The target was the DksA C4-type domain-containing protein from Kribbella, possibly a single domain of it.

Target sequence: MTHQISAADNRRLEPAQLTVLRASLYEQLLFRRQQLRDIARSADDVSGTAGARDTAAHSEIRDKLAVAARTALADTEAALARMDAGRYGGCGRCGRTISLQCLSVHPQARYCTLCQHFLVTQQ

Starting nanobody, numbered sequentially along the chain: QVKLEESGGGLVQAGGSLRLSCAASGRTFILQAMGWFRQTPGKERELVAAIDLSDGSTHYADSVKGRFTISRDNAKSTVYLQMNSLKPEDTAVYYCAAAGYNPSDKYWGPGTQVTVSS

Co-folded model of the target and the binder:
Amino acid sequence: MTHQISAADNRRLEPAQLTVLRASLYEQLLFRRQQLRDIARSADDVSGTAGARDTAAHSEIRDKLAVAARTALADTEAALARMDAGRYGGCGRCGRTISLQCLSVHPQARYCTLCQHFLVTQQ
Amino acid sequence: QVKLEESGGGLVQAGGSLRLSCAASGRTFILQAMGWFRQTPGKERELVAAIDLSDGSTHYADSVKGRFTISRDNAKSTVYLQMNSLKPEDTAVYYCAAAGYNPSDKYWGPGTQVTVSS
């Protein structure tokens, strides 16, 4: 065994808490998938329109929204995967428990407050 | 919105101790974490110690574990770094840092010099 996951197993989320958090993640998943479909349809509509003057500005905004939505979708999918693997609620950097308060606001969180703010984004 | 001010730096002999303080003022209720970074000339700024303001959990760089202790004043938005058993390689400018909810809510103090002589 090259790695023990016992720090991840120390998360003491009750089954009811996990159920609520999973539902929240799934709702976010569906929302992000729909958001990306809507962004794609908006791009097709603008392509078919003759008025080009506002097209560049609208395209830039749509691209930024699409990037943000894809990132949020990926984070949500990764959180659901961690939950399925029994590793949800542990910090991916230091292994400490992510608080229920943090998870209630950011159920997709991969890192505890300290790692998110001071260690993961150090570069 | 948030202002940080360090104090307590100075010159000390190896084996000695110093206590750094960082007072936060302004909209401090938005802060989730505070910590200390240090930087020597020619090197990147490195995290020394950090504390989660909601649950009090801490993190330390390996090079300072067992020698440095971060703590906070519950009544004030002030954090402390107790530095014991100081070594010449601890010589650096020490910066207080604070973080809020958003990635853009990072705040830095002006820094305080710590010099440890042999």

All structures and binding outcomes came from computed predictions rather than measurements.

## Mutant 1

Asp52Ser and Thr58Tyr altered the binder's CDR2. Asp52 had hydrogen-bonded to target Thr113 and rested against it and Leu114, while Thr58 had a backbone hydrogen bond with target Arg96. Set against the starting design, the mutant was predicted to be a weaker binder and was dropped. It could not be placed reliably, perhaps because serine was too short to replace Asp52, although neither edit was isolated.

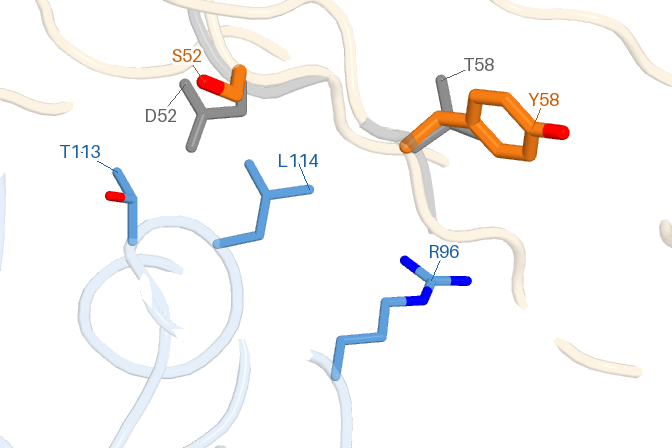
Asp52Ser and Thr58Tyr are overlaid on the earlier pose near target Arg96, Thr113 and Leu114, with old side chains gray, new ones orange and target residues blue. Here and below, any dashes link polar atoms that lie close in one sampled model; the text follows the consensus of the predictions, so the two can differ.

## Mutant 2

Gln32Gly removed a CDR1 side chain that had hydrogen-bonded to target His117. The prediction looked like a large improvement, and this mutant became the current lead. Gly32 only grazed target Thr113, but binder Ala33 shifted from target Phe118 to Thr113, and binder Ser57 gained a hydrogen bond to target Arg96. Binder Asp52 lost its bond to Thr113. Removing the side chain probably let the loops settle more favorably.

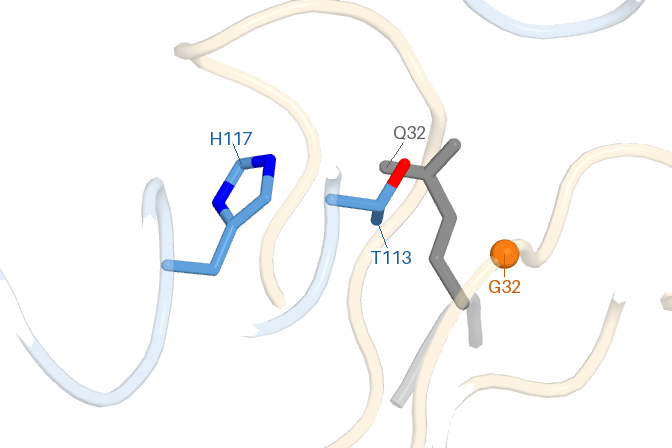
Gln32Gly is shown with target Thr113 and His117.

## Mutant 3

Ile51Pro and Asp52Glu changed adjacent CDR2 residues. Ile51 had brushed target Leu114, and Asp52 had packed against it. Relative to the current lead, the mutant was predicted to bind far worse. No dependable pose emerged. Proline may have distorted the backbone, or the longer glutamate may have fitted poorly.

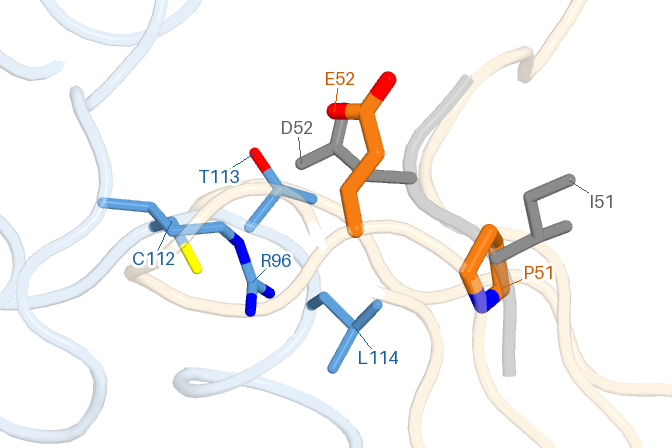
Ile51Pro and Asp52Glu are overlaid on the earlier pose near target Arg96, Cys112, Thr113 and Leu114.

## Mutant 4

Gly100Phe and Asp105Glu lay in CDR3, where Gly100 had a backbone hydrogen bond with target His117 and Asp105 lightly touched it. Against the current lead, this was a weaker predicted binder. Both contacts survived, but binder Tyr101 lost a hydrogen bond to target Gln101. The larger side chains added no contacts, and the cause of the decline was unclear.

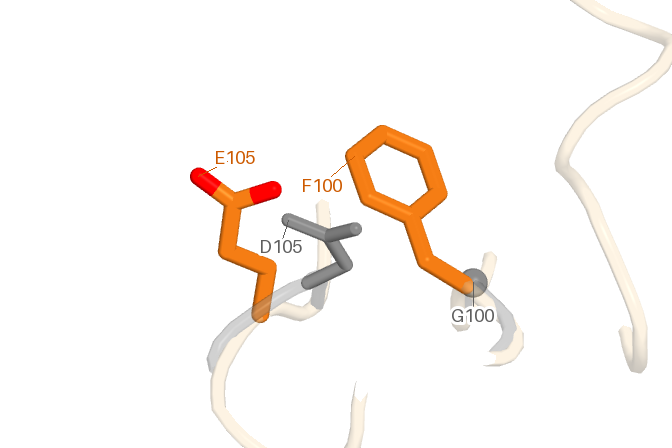
Gly100Phe and Asp105Glu are shown, with no target residue close enough to draw.

## Mutant 5

Phe29Ser replaced a CDR1 residue with no steady target contact, and Ser57Tyr a CDR2 residue that had touched and hydrogen-bonded to target Arg96. The modelled result looked like an improvement, and both edits entered the current lead. Ser29 remained out of contact, and Tyr57 lay against Arg96 without the hydrogen bond. Binder Tyr101 again lost its bond to target Gln101, so that loss was tolerable. An aromatic face suits arginine's flat, charged end, which may explain the gain, although Phe29Ser could have contributed.

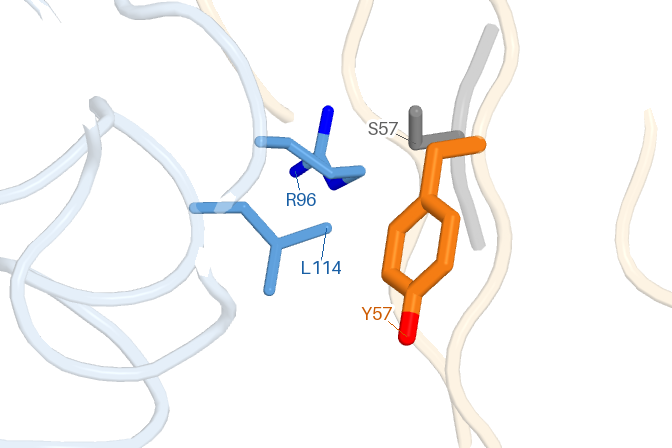
Ser57Tyr is shown with target Arg96 and Leu114.

## Mutant 6

Gly32Asn and Ser54Gln enlarged residues in CDR1 and CDR2 that had only skimmed target Thr113 and Ser99, respectively. Relative to the current lead, predicted binding was worse. Asn32 hydrogen-bonded to Thr113, and binder Gln54 and Tyr101 both bonded to target Gln101. These additions did not explain the result, though crowding at position 32 may have outweighed them.

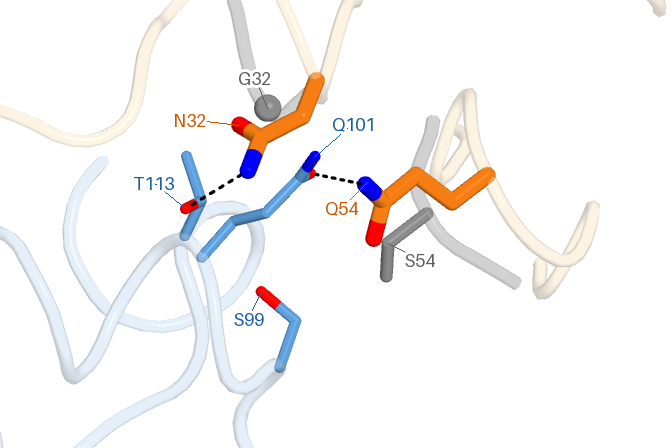
Gly32Asn and Ser54Gln are shown with target Ser99, Gln101 and Thr113.

## Mutant 7

Ser54Asp in CDR2 was paired with Ala99Gly in CDR3. Binder Ser54 had grazed target Ser99, and binder Ala99 had packed against target His117 and Phe118. The mutant was predicted to be a stronger binder than the current lead and replaced it. Asp54 hydrogen-bonded to Ser99, while Gly99 made only slight contact. Binder Pro103 now met target Gln116, and binder Lys106 moved from Phe118 to His117. The carboxylate's pairing with a hydroxyl, the extra room in CDR3, or both may have helped.

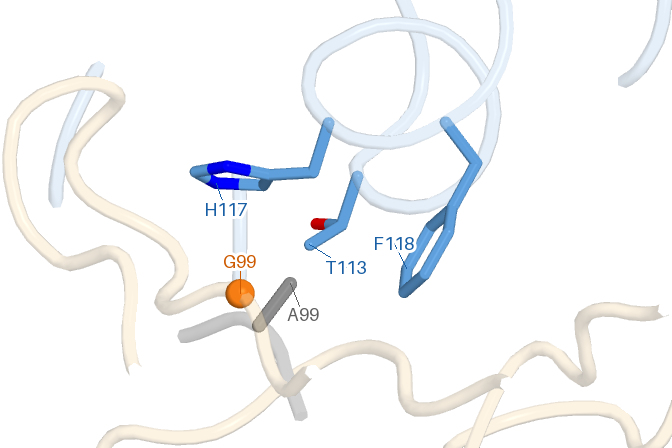
Ala99Gly is shown with target Thr113, His117 and Phe118.

## Mutant 8

Gly32Leu placed a hydrophobic side chain where glycine had just reached target Thr113. The prediction looked like a large step backward. Leu32 packed against Thr113, but binder Asp54 lost its hold on target Ser99. The added bulk probably pushed the neighboring loop out of position.

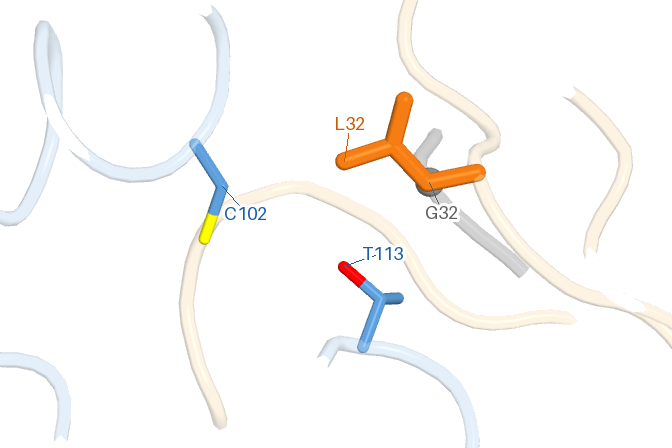
Gly32Leu is shown with target Cys102 and Thr113.

## Mutant 9

Gly32Thr and Ala33Ser introduced hydroxyls into CDR1. Gly32 had brushed target Thr113, and Ala33 had rested on Thr113, Leu114 and Phe118. Relative to the current lead, the mutant was expected to bind worse. Thr32 hydrogen-bonded to Thr113, while Ser33 kept only Leu114 and Phe118. Binder Asp54 left target Ser99, and binder Tyr101 left target Val105. This again suggested crowding at position 32, although a polar Ser33 may also have suited its greasy surroundings poorly.

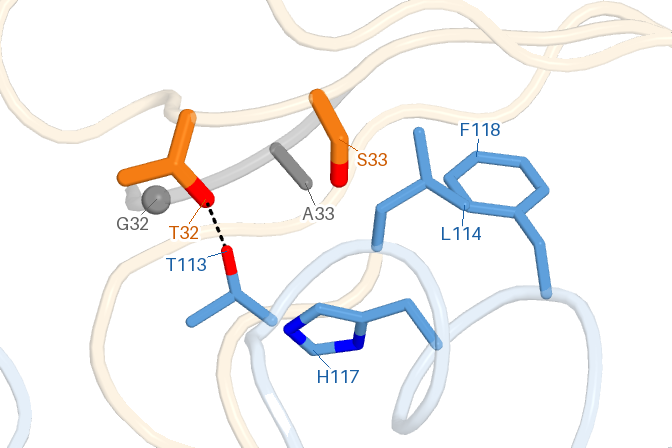
Gly32Thr and Ala33Ser are shown with target Thr113, Leu114, His117 and Phe118.

## Mutant 10

Gly35Leu in CDR1 accompanied Tyr101Ser in CDR3. Gly35 had lightly touched target Phe118, and binder Tyr101 had covered target Gln101, Cys102 and Val105. Set against the current lead, this was a far weaker predicted binder. Its placement was uncertain. Leucine may have obstructed Phe118, and serine lacked the ring that had covered the other patch.

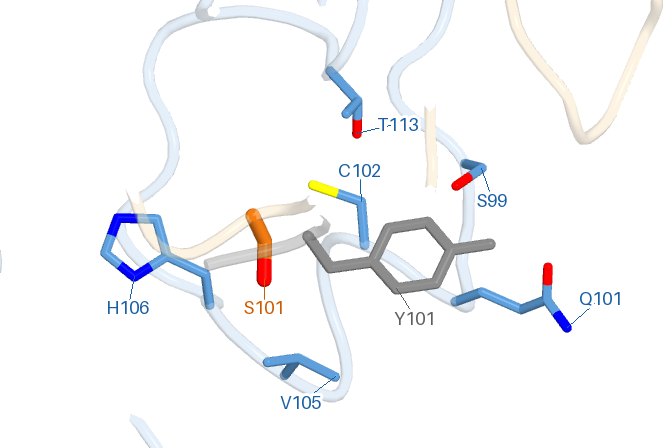
Tyr101Ser is overlaid on the earlier pose near target Ser99, Gln101, Cys102, Val105, His106 and Thr113.

## Mutant 11

Ala97Leu enlarged a CDR3 residue that had packed against target Phe118. In the prediction it made little difference, and the current lead was kept. Leu97 reached both His117 and Phe118, and binder Lys106 gained a hydrogen bond to His117. The site apparently had room for leucine without needing it.

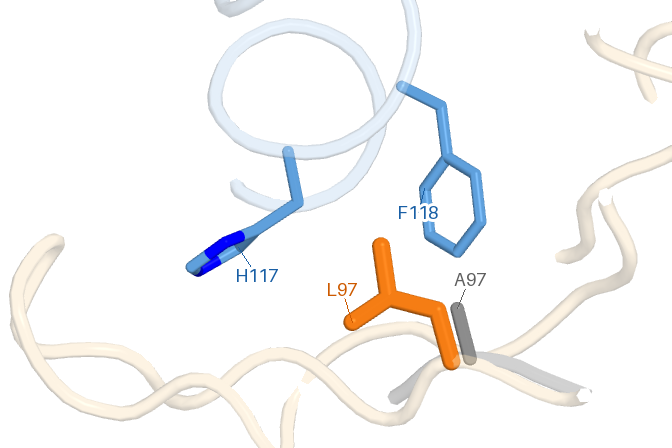
Ala97Leu is shown with target His117 and Phe118.

## Mutant 12

Asp55Gln removed a CDR2 salt bridge with target Arg96, and Pro103Arg replaced a CDR3 residue lying against target His106 and Gln116. Relative to the current lead, computed binding was worse. Gln55 bonded to the backbone of target Thr97 and touched Ser99, while Arg103 kept only Gln116. Binder Asp52 also lost its salt bridge with Arg96. Weaker charge pairing was a plausible cause, as was losing proline's rigid fit.

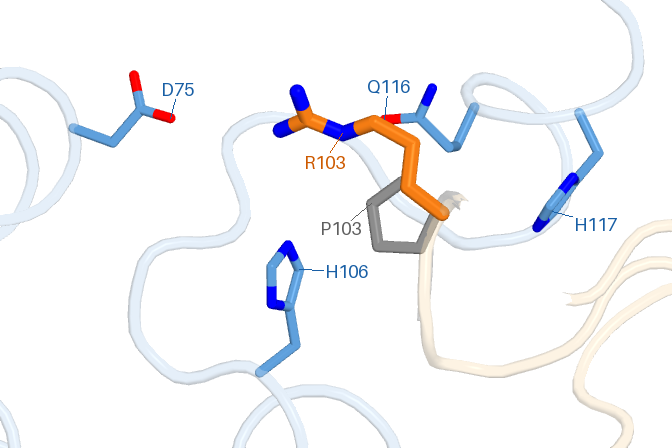
Pro103Arg is shown with target Asp75, His106, Gln116 and His117.

## Mutant 13

Gly100Lys and Asn102Val altered CDR3, where Gly100 had a backbone hydrogen bond with target His117 and Asn102 skimmed target Val105 and His117. The mutant was predicted to be equivalent to the current lead and was not retained. Those contacts persisted, and binder Lys106 gained contacts with target Phe118 and Thr121. A backbone bond can survive a side-chain swap, which probably explained the tolerance.

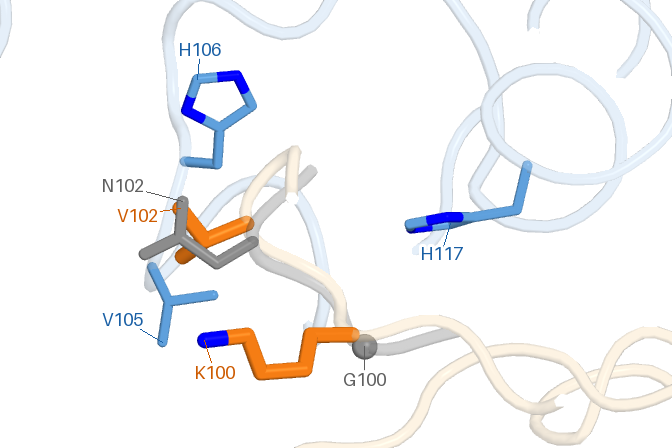
Gly100Lys and Asn102Val are shown with target Val105, His106 and His117.

## Mutant 14

Ala98Gly and Asn102Ser shortened CDR3 residues. Ala98 had grazed target Phe118, and Asn102 had grazed target Val105 and His117. The modelled outcome looked essentially unchanged, so the current lead stayed. Gly98 lost steady contact, and Ser102 kept its faint ones. Neither original side chain appeared to contribute much.

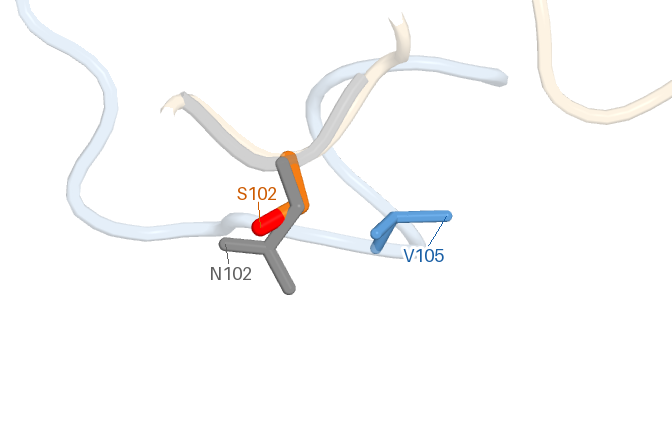
Asn102Ser is shown with target Val105.

## Mutant 15

Tyr57Phe in CDR2 and Ala97Ser in CDR3 changed residues resting on target Arg96 and Phe118, respectively. Relative to the current lead, predicted binding was about the same, and neither edit was kept. Both contacts remained, suggesting that position 57 did not need its hydroxyl and that position 97 could accept one.

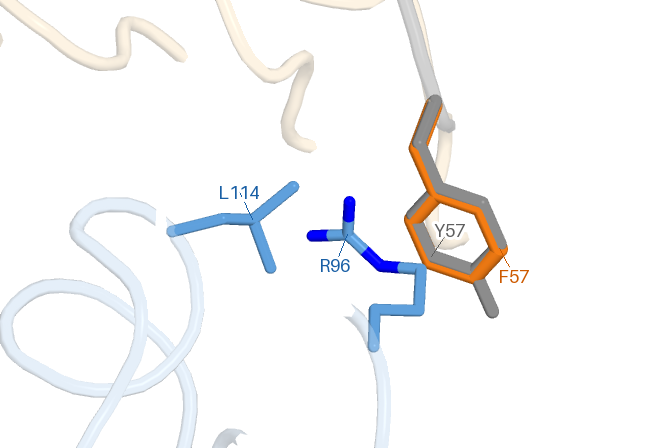
Tyr57Phe is shown with target Arg96 and Leu114.

## Mutant 16

Gly35Tyr put a ring where CDR1 had made only slight contact with target Phe118. Set against the current lead, the mutant was a weaker predicted binder. Tyr35 packed against target Leu114 and Phe118 and hydrogen-bonded to the backbones of Thr113 and Leu114. However, binder Ala33, Leu47 and Ala50 all lost Phe118, suggesting that tyrosine had displaced it from its pocket.

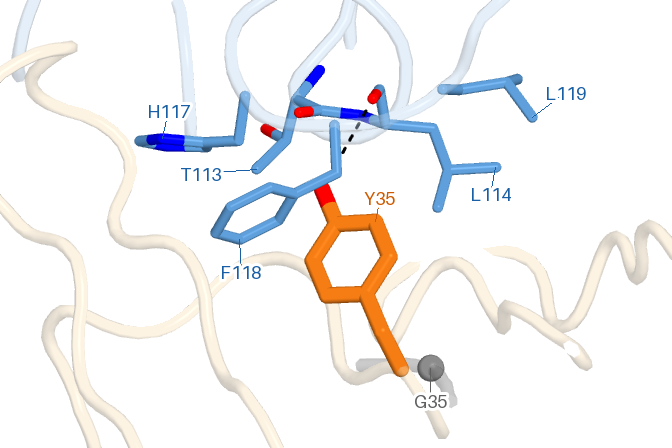
Gly35Tyr is shown with target Thr113, Leu114, His117, Phe118 and Leu119.

## Mutant 17

Gly35Arg and Tyr101Ser changed the binder glycine beside target Phe118 and the tyrosine covering target Gln101, Cys102 and Val105. The prediction looked like a large step backward, and no reliable pose was found. A long, charged side chain probably suited the hydrophobic pocket poorly, but its effect could not be separated from losing the tyrosine.

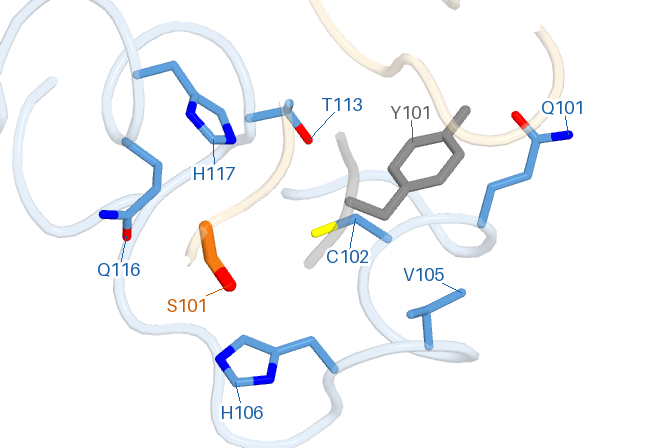
Tyr101Ser is overlaid on the earlier pose near target Gln101, Cys102, Val105, His106, Thr113, Gln116 and His117.

## Final design

Mutant 7 was the best overall, carrying Phe29Ser, Gln32Gly, Ser54Asp, Ser57Tyr and Ala99Gly. It had a confidently modelled interface and was predicted to bind far better than the starting design.

Final sequence: QVKLEESGGGLVQAGGSLRLSCAASGRTSILGAMGWFRQTPGKERELVAAIDLDDGYTHYADSVKGRFTISRDNAKSTVYLQMNSLKPEDTAVYYCAAGGYNPSDKYWGPGTQVTVSS

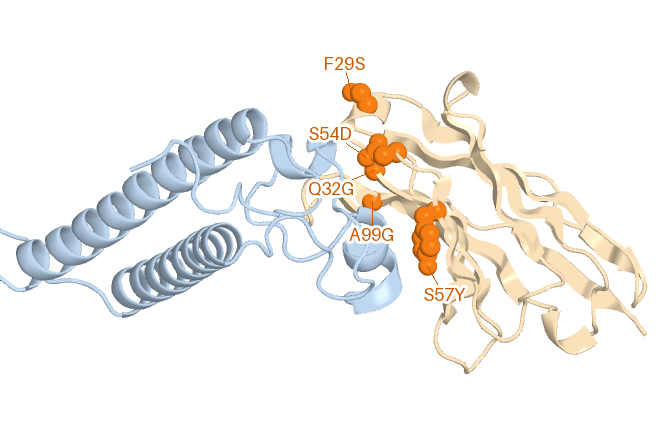
The final complex is shown with the target pale blue, the binder pale orange and side chains that differ from the start as orange spheres.

## What the predictions favored

The predictions favored a roomy hydrophobic pocket for target Phe118, lined by binder Ala33, Phe37, Leu47, Ala50 and Ala97, with glycine at position 35. They also favored glycine at binder position 32, beside target Thr113.

Around target Arg96, the favored arrangement was acidic Asp52 and Asp55 with an aromatic ring at binder position 57, while Asp54 bonded to target Ser99. In CDR3, binder Tyr101 covered target Gln101, Cys102 and Val105, Pro103 met His106 and Gln116, and Lys106 and the Gly100 backbone held His117. These preferences were less certain, because none of these positions was changed alone.

Binder positions 97, 98 and 102 tolerated the substitutions tried. The clearest thing to avoid was bulk at positions 32 and 35, where new contacts came with weaker predicted binding, probably because they disturbed the surrounding fit.